The binder covers a surface where helices meet loops on a DUF4276 family protein from Corynebacterium. Stretches near the two ends of the target's chain come together here, mixing hydrophobic side chains, exposed backbone and charges of both signs.

The target sequence: MAEPYIYAQLLREGSSDDGLRSILEATLLSVGCDLNSRVEIAPYPSGDKTVLGGLNNLLKQVQPHVVFVHRDADNAGADDRLKEIQEAANQASIDTATDAPVIPVIPVKETEAWILWALHHPEFRSTIPGMDSPDLVPYKTIEHCSAKERLFEIHSKWAEDRGGKRNRRDRFERDRSTWLQNITNVSYLKGCPSFEELYRRCEDLIRTL

The starting binder, an antibody Fv: VH: EVQLVESGGGLVQPKGSLKLSCAASGFTFSNYQMNWVRQAPGKGLEWVARIRIDYNDYVTYYADSVKDRFTISRDDSQSMLYLQMNNLKTEDTAMYYCVRQVVFYWGQGTSVTVSS VL: DIQMTQSPASLSASVGETVTITCRASGNIKRFLAWFQQKQGKSPQLLVYNAKILVDGVPSRFSGSGSGTQYSLKINSLQPEDFGSYYCQHASSDRSTFGGGTKLEIK

Computed backbone of the complex, before any changes:
């Protein structure tokens, strides 16, 4: 038997969001879970990409200690996403006769905001060769802008400075996924309001496990 | 391999001071809350102090028996945990253990004897 | 602050017997409870965390149980290496509290 750990699942919007696994594991560790917490990617059923469809598919097959449900706030806002996830979790509990805890993961306005926030930290930048002095987005702006567009601009300059071509969307999506996965320390997101809500939800969960 | 190695214990007179150290290796020290736990000779375990991480502004907590006399601190760049003990009392005589986070990894301990 | 009351303070048993050690918390600790074994002259070693999850390498004859304010460590079919002291522990975000300990001695 391996070292003990919390068994967690992540329902995320797209495969480029798999890197959220890293910050979720770091958050569980930081709130006092054991150091071997693992977050696995949960598949959606074919043809049903709703949060409820994903939760029902997962919870009929496995019983994790916790399910993280990722939805970018986008223009709908964090409150609407929170309601969507909460309503789906309540209905999935009925549909599957299970009561697995569900934790919303709602970056504001989108996952790229957390990368923009982390870029303020030299230790995070050191995980990206050549990212010594990016054009940082001010903290107060990050949750109020198009974070994807701002991160794409940073990526384009970074790629060009490394001898590559600017404005390559396919390269951006791949590198973004890697950069997201490099967010391995909760300190990189300290002060980020949408991350602090996630952190608080994880703290509340651990008090009930 | 996680390792925690305490040092700095010894014999000290009442009202004296002593600083304990714990060298950590084998893990990313800055990610973990750290604790001191002590055990007086022939007695049970007593939690002494905790320090959290940079995300929590390194907030500290103390047992009532040591509050205002002991100071826990850390140096993440050197992976070191410290316990500054002032105004020592004979009741502080114990083996002192460095403990990573809640329960999992304990050092071997360093002995502190407070005696005239 | 949560107080942990561990019982019994000492216990004599023979190899092959089954024993149970209990901890009562002064308030609901929601399964945030660990069990430790300490052999003479050694550091404590974690056996069980989150009330019932066995640490890898701990023999299956050990089991933890409980919820709310009452928790137990059960040792089936005692072996010679199981004698020593046992402690429960609760930890919150700001404090840790240990039970008073149970010395398990060979009869």
């Amino acid at each position: 038997m391996a070292e003990p750990y919390i068994y967690a699942q992540l329902l995320r919007e797209g495969s480029s969001d798999d890197g959220l696994r890293s910050i979720l594991e770091a958050t569980l560790l930081s709130v006092g879970c054991d150091l071997n917490s693992r977050v696995e990617i949960a598949p959606y059923p074919s043809g049903d990409k709703t949060v409820l469809g994903g939760l029902n598919n997962l919870l009929k097959q496995v019983q994790p200690h916790v399910v993280f449900v990722h939805r970018d706030a986008d223009n709908a806002g964090a409150d609407d996403r929170l309601k969507e996830i909460q309503e789906a979790a309540n209905q999935a509990s009925i549909d599957t006769a299970t009561d697995a805890p569900v934790i919303p993961v709602i970056p504001v306005k989108e996952t790229e905001a957390w990368i923009l926030w982390a870029l303020h930290h030299p230790e995070f930048r050191s995980t990206i060769p050549g990212m010594d002095s990016p054009d940082l987005v001010p903290y107060k702006t990050i949750e109020h802008c198009s974070a994807k567009e701002r991160l794409f601009e940073i990526h384009s300059k970074w790629a060009e400075d490394r001898g590559g071509k600017r404005n390559r969307r396919d390269r951006f999506e791949r590198d973004r996924s890697t950069w997201l996965q490099n967010i391995t320390n909760v300190s990189y997101l300290k002060g980020c309001p949408s991350f602090e809500e996630l952190y608080r939800r994880c703290e509340d969960l651990i008090r009930t496990l | 391999e996680v390792q925690l190695v305490e040092s700095g214990g010894g014999l000290v007179q009442p009202k004296g001071s002593l600083k304990l150290s714990c060298a950590a290796s084998g893990f990313t020290f800055s990610n973990y809350q750290m604790n001191w736990v002590r055990q007086a000779p022939g007695k049970g375990l007593e939690w002494v102090a905790r320090i959290r991480i940079d995300y929590n502004d390194y907030v500290t907590y103390y047992a009532d028996s040591v509050k205002d006399r002991f100071t826990i601190s850390r140096d993440d760049s050197q992976s070191m945990l410290y316990l500054q003990m002032n105004n020592l009392k004979t009741e502080d005589t114990a083996m002192y253990y460095c403990v990573r986070q809640v329960v999992f990894y304990w050092g071997q301990g360093t002995s502190v004897t407070v005696s005239s | 602050d949560i107080q942990m009351t561990q019982s019994p303070a000492s216990l004599s048993a023979s190899v092959g017997e089954t024993v149970t050690i209990t901890c009562r918390a002064s308030g609901n600790i929601k399964r945030f409870l660990a069990w430790f074994q300490q052999k003479q002259g050694k550091s404590p070693q974690l056996l069980v965390y989150n009330a019932k999850i066995l640490v890898d390498g701990v023999p299956s004859r050990f089991s933890g149980s409980g919820s709310g304010t009452q928790y137990s460590l059960k040792i089936n079919s005692l072996q010679p290496e199981d004698f020593g002291s046992y402690y429960c522990q609760h930890a919150s975000s700001d404090r840790s509290t240990f039970g008073g300990g149970t010395k398990l001695e060979i009869k």

Nothing here has been made or tested; structures and binding outcomes alike are computed. Numbering is sequential along each chain. Binder residues are marked heavy or light, and unmarked residues belong to the target.

For the heavy Asn56His mutant, we'd expect weaker binding than for the starting design. The asparagine, in CDR-H2, only grazes Tyr199. A bulkier ring may fit poorly there, but the mutant has no reliable pose to check this against. The starting design remains the current lead.

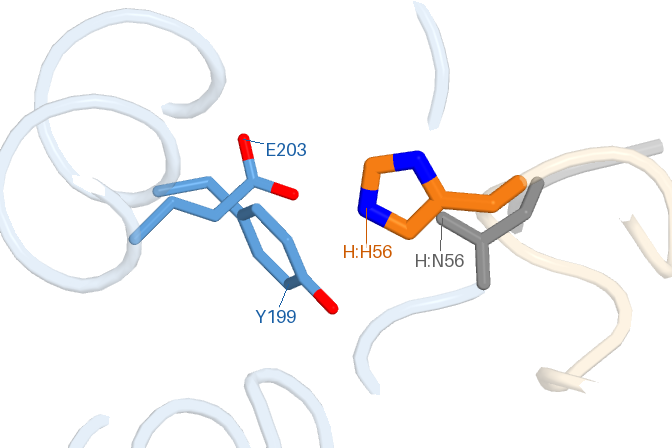
Heavy Asn56His beside Tyr199 and Glu203, with the old side chain gray, the new one orange and target residues blue. Each close-up shows one of several predicted models, with close polar atoms joined by dashes; the description keeps to bonds found in a majority of the models.

Heavy Tyr32Gly with heavy Gln101Met is a large predicted loss for binding. The CDR-H1 tyrosine rests on Leu29, while the CDR-H3 glutamine lies against Gly32 and hydrogen-bonds to the backbone of Leu29 and Cys33. Glycine removes the ring and methionine lacks the amide, so either swap could be why the mutant cannot be placed with confidence.

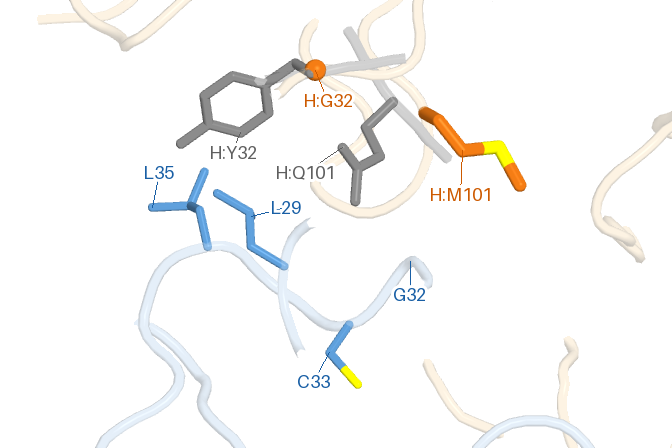
Heavy Tyr32Gly and Gln101Met, overlaid on the earlier pose, with Leu29, Gly32 and Cys33.

With light Arg31Leu, the modelled association is disfavored relative to the current lead. This CDR-L1 arginine merely brushes Leu209, and the mutant has no dependable pose. Losing the charge may matter, but so faint a contact explains little.

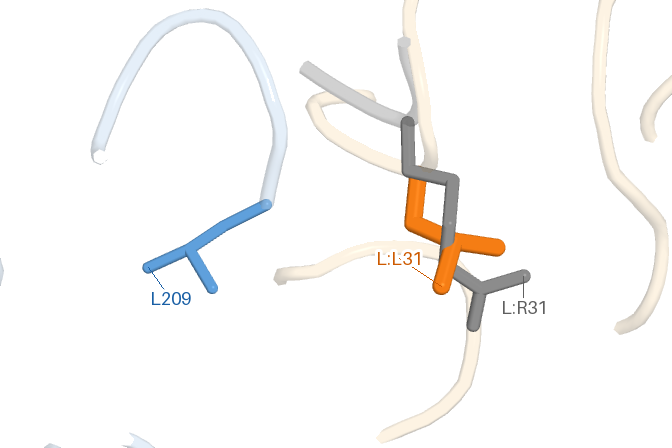
Light Arg31Leu near Leu209, overlaid on the earlier pose.

The heavy Asn31Lys mutant, set against the current lead, is predicted to be a stronger binder. In CDR-H1, the asparagine sits against Leu29, whereas the longer lysine lightly touches Leu29, Thr184 and Asn185. Elsewhere, heavy Arg52 gains a hydrogen bond to the backbone of target Ser30, and heavy Val103 settles against Asp34. The benefit may come from these small adjustments together. This mutant becomes the current lead.

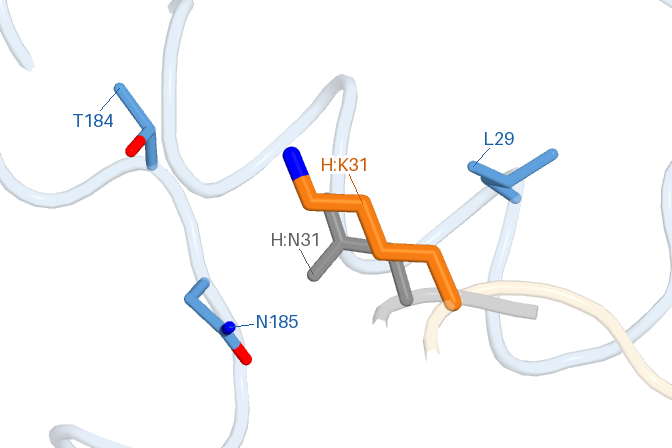
Heavy Asn31Lys with Leu29, Thr184 and Asn185.

For heavy Arg52Lys with heavy Asn56Ser, we'd expect much weaker binding than the current lead's. The CDR-H2 arginine hydrogen-bonds to Tyr199 and the target's Ser30 backbone and forms a salt bridge with Glu203; the asparagine now also bonds to Tyr199. No convincing pose emerges for the mutant. Lysine keeps the charge but lacks the branched guanidinium, and serine is shorter than asparagine, so the pair plausibly unravels this network.

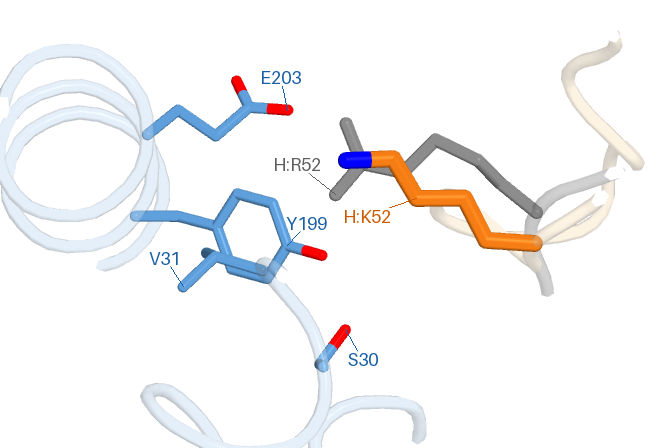
Heavy Arg52Lys, overlaid on the earlier pose, with target Ser30, Tyr199 and Glu203.

Heavy Tyr55Val with heavy Phe104Ile is a large computed loss. The CDR-H2 tyrosine nestles among Val186, Lys190, Phe195 and Tyr199, and the CDR-H3 phenylalanine leans on Glu3. The mutant's placement is uncertain. Valine seems too short to fill the tyrosine's niche, though the two swaps cannot be judged separately.

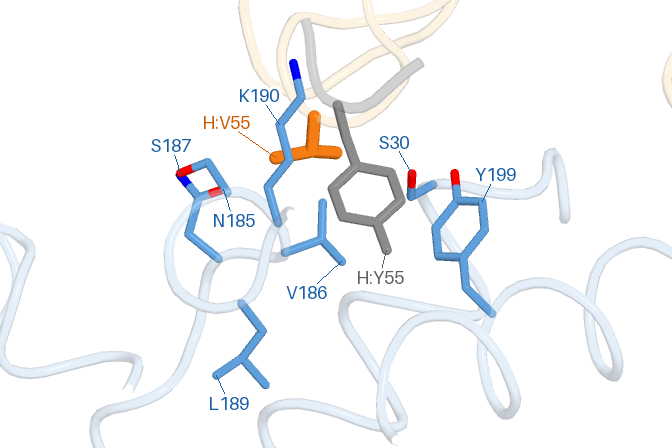
Heavy Tyr55Val, overlaid on the earlier pose, with Val186, Lys190 and Tyr199.

For the binder carrying heavy Val102Ile and light Asn50Phe, predicted association is favored over the current lead. In CDR-H3, the valine contacts Asp34 and bonds to it through its own backbone, while the isoleucine only skims Gly32. In CDR-L2, an asparagine with no lasting contact gives way to a ring that lies against His65. Light Asp56 also picks up Ala2, and heavy Gln101 loses its bond to the Cys33 backbone. The new aromatic packing may outweigh the lost hydrogen bonds, but neither swap is tested alone. Both are carried forward.

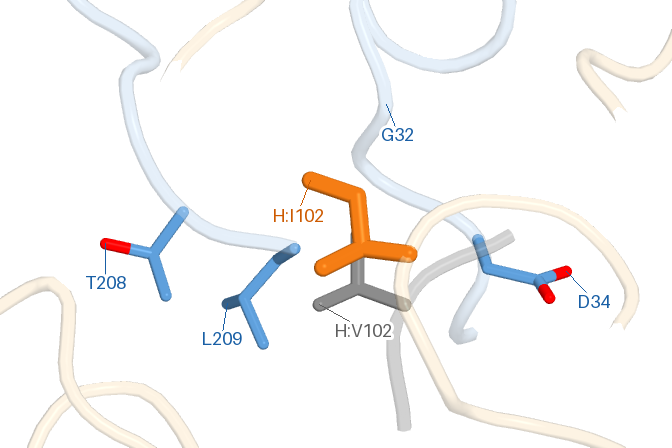
Heavy Val102Ile with Gly32 and Asp34.

The heavy Lys31Asn reversion, set against the current lead, is a weaker binder in the model. Lysine lies along Asn185, whereas asparagine makes only glancing contact with it and Leu29. Light Ser93 gains a hydrogen bond to Arg207, apparently without making up the difference. Reach seems useful here, and the lysine stays.

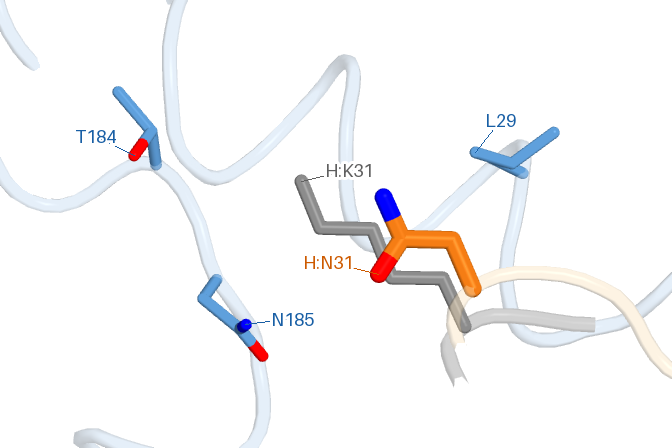
Heavy Lys31Asn with Leu29, Thr184 and Asn185.

For heavy Lys31Asn combined with heavy Gln33Leu, we'd expect far weaker binding than the current lead's. The asparagine again trades packing on Asn185 for faint contacts. The CDR-H1 glutamine hydrogen-bonds to the backbone of target Ser30, which leucine can only brush, and heavy Arg52 loses its bond to that backbone too. Since the reversion alone costs less, the leucine probably adds damage by leaving this backbone without its polar partners.

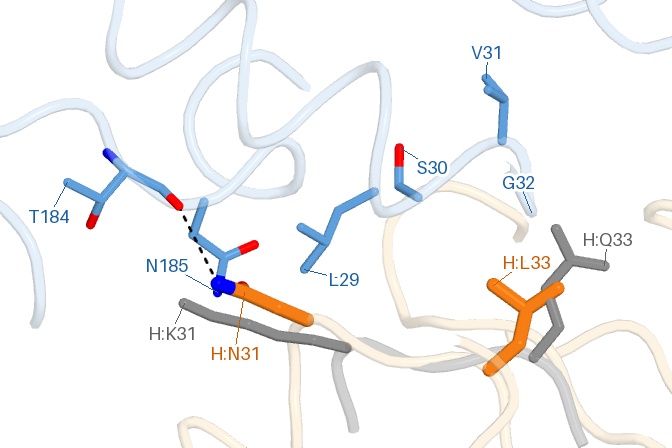
Heavy Lys31Asn and Gln33Leu with target Leu29, Ser30 and Asn185.

Heavy Ser30Gln with heavy Val103Lys is a predicted gain for binding. Neither old residue holds a steady contact in the current lead. The glutamine, in CDR-H1, just reaches Glu123, and the lysine, in CDR-H3, hydrogen-bonds through its own backbone to Asp34, so the contact is not the salt bridge their charges might suggest. The pose also shifts: light Phe32 meets Cys33, light Ser93 meets Ile206, light Tyr49 moves from Leu35 to Asp34, and light Asp56 leaves Ala2. The gain may owe as much to this reseating as to either side chain. Both swaps join the current lead.

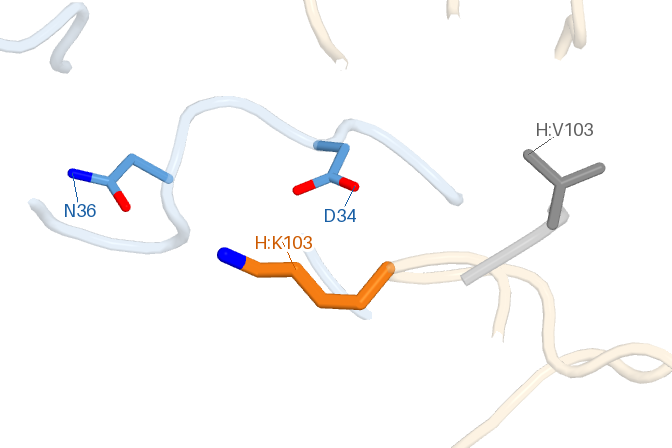
Heavy Val103Lys with Asp34 and Asn36, the old binder overlaid on the new pose.

With light Lys30Tyr and light Phe50Trp, computed association is strongly disfavored relative to the current lead. The CDR-L1 lysine hydrogen-bonds to the Leu205 backbone, and the phenylalanine fits against Leu35 and His65. Tyrosine may miss that bond, or tryptophan may be too large for the spot; without a trustworthy pose, both remain guesses.

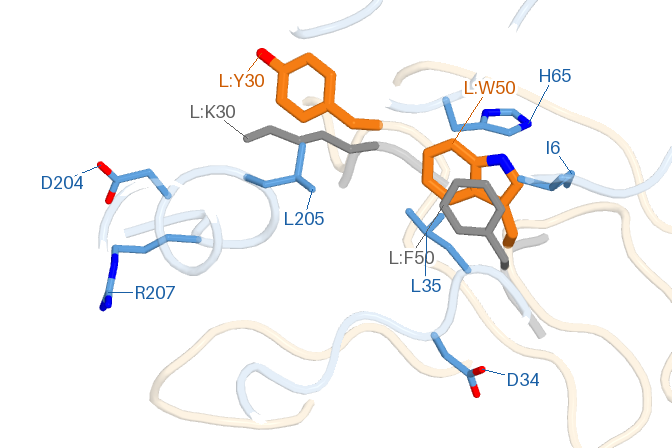
Light Lys30Tyr and Phe50Trp, overlaid on the earlier pose, with Leu35, His65 and Leu205.

The mutant with light Ser93Thr and light Ser96Trp, both in CDR-L3, is predicted to bind more weakly than the current lead. Threonine keeps the serine's contact with Ile206 and adds Arg207, while light position 96 has no stable target contact either way. The contacts don't explain the loss, though tryptophan's bulk might disturb the binder's own loops.

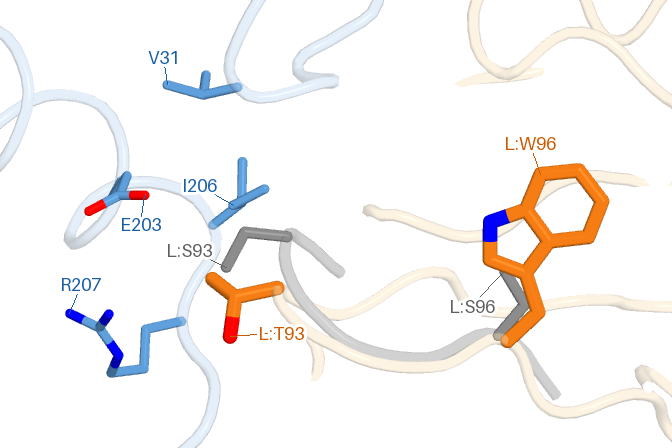
Light Ser93Thr and Ser96Trp with Ile206 and Arg207.

For heavy Tyr32Leu with heavy Tyr55Asp, we'd expect binding far below the current lead's. The swaps remove one ring from Leu29 and another from the niche formed by Val186, Lys190, Phe195 and Tyr199, and the pose becomes unreliable. Aspartate could in principle pair with Lys190, but a short, charged group is probably ill suited to such greasy surroundings. The leucine may share the blame.

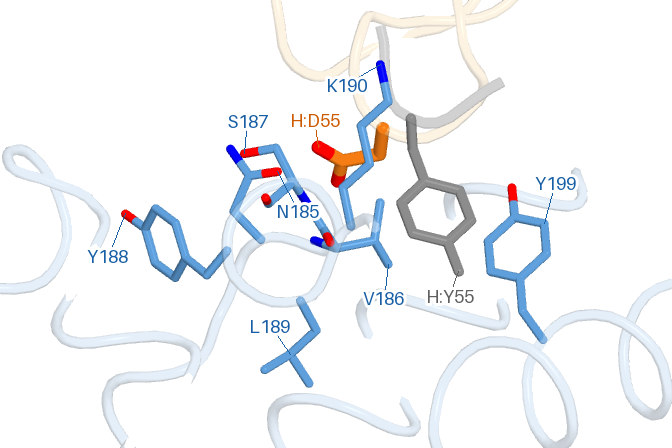
Heavy Tyr55Asp, overlaid on the earlier pose, with Val186, Lys190 and Tyr199.

Heavy Asp57Ser with light Ile53Leu is a modelled loss for binding. The CDR-H2 aspartate forms a salt bridge with Lys190, which serine hardly reaches. In CDR-L2, leucine rests on Ile6 just as isoleucine does. The missing charge pair is the likelier cause, although the swaps come together.

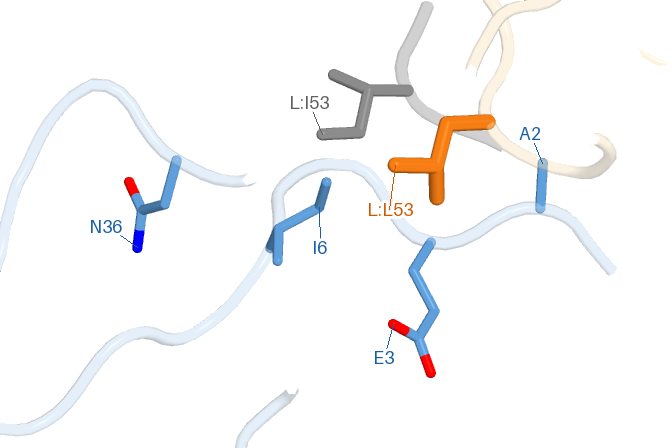
Light Ile53Leu with Ile6 and Asn36.

For the binder carrying heavy Tyr55His, predicted association is strongly disfavored relative to the current lead. Tyrosine's packing with Val186, Lys190, Phe195 and Tyr199 gives way to a complex with no well-defined pose. This swap isolates the position and suggests that a ring alone is not enough: histidine is smaller and more polar, and presumably fills the niche poorly.

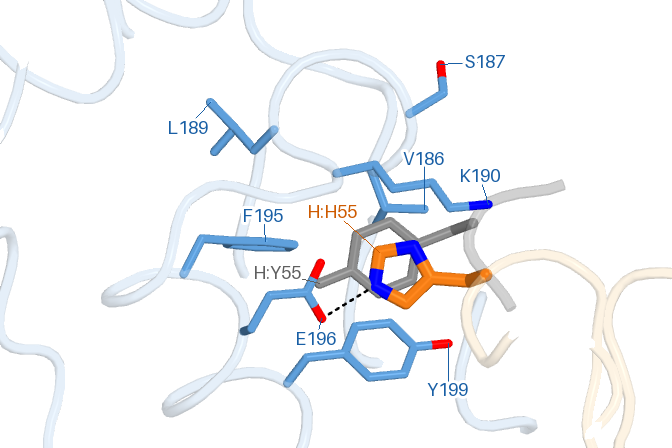
Heavy Tyr55His with Val186, Lys190, Phe195 and Tyr199.

The mutant with heavy Lys31Ser and light Ser93Asn, set against the current lead, is expected to be a much weaker binder. The lysine now lies against Leu29 and Asn185 and hydrogen-bonds to the Thr184 backbone; serine retains only a touch on Leu29. At light position 93, packing on Ile206 is replaced by loose contacts with Val31, Glu203 and Arg207. Both chains seem to lose some grip, and neither swap is kept.

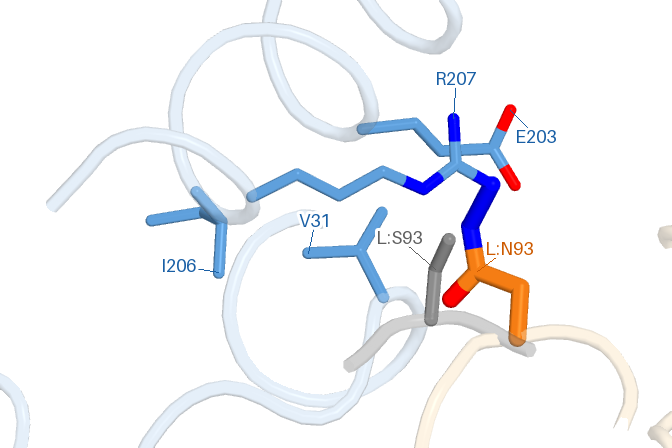
Light Ser93Asn with Val31, Glu203, Ile206 and Arg207.

The best design overall carries heavy Ser30Gln, Asn31Lys, Val102Ile and Val103Lys, together with light Asn50Phe. It is predicted to bind far better than the start, with moderate confidence in the modelled interface.

Its sequence: VH: EVQLVESGGGLVQPKGSLKLSCAASGFTFQKYQMNWVRQAPGKGLEWVARIRIDYNDYVTYYADSVKDRFTISRDDSQSMLYLQMNNLKTEDTAMYYCVRQIKFYWGQGTSVTVSS VL: DIQMTQSPASLSASVGETVTITCRASGNIKRFLAWFQQKQGKSPQLLVYFAKILVDGVPSRFSGSGSGTQYSLKINSLQPEDFGSYYCQHASSDRSTFGGGTKLEIK

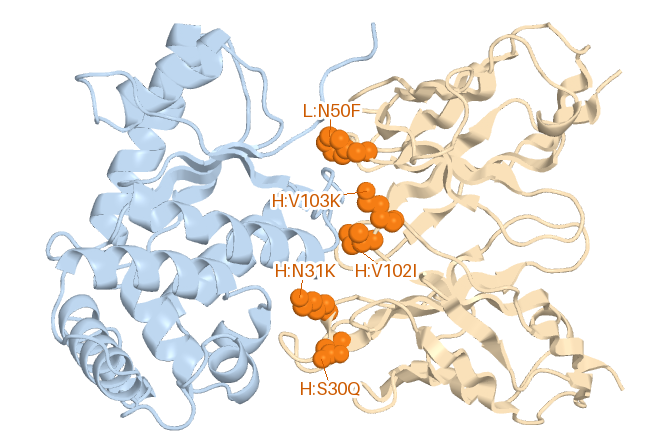
The whole final complex, with the target pale blue, the binder pale orange and side chains that differ from the start as orange spheres.

Against this target, the predictions favor a binder anchored through CDR-H2. That means a tyrosine at heavy 55 among Val186, Lys190, Phe195 and Tyr199, with polar partners around it: asparagine at heavy 56 for Tyr199 and, on the evidence of paired swaps, arginine at heavy 52 for Tyr199 and Glu203 and aspartate at heavy 57 for Lys190. In CDR-H1, they favor lysine's reach at heavy 31 toward Thr184 and Asn185, an aromatic ring at heavy 32 over Leu29, and a hydrogen-bonding amide at heavy 33 for the target's Ser30 backbone.

Across the rest of the site, the favored model sets heavy Ile102 against the loop around Gly32 and the backbone of heavy Lys103 against Asp34, while light Phe32 and light Phe50 between them cover Leu35, His65 and Ile206. The predictions argue against shrinking the contacting aromatics, shortening heavy 31, giving up hydrogen bonds to the target's backbone for aliphatic side chains, and disturbing the salt bridges. Extra bulk is no sure remedy either, since the mutants with tryptophan at light 50 or light 96 are both predicted to bind more weakly.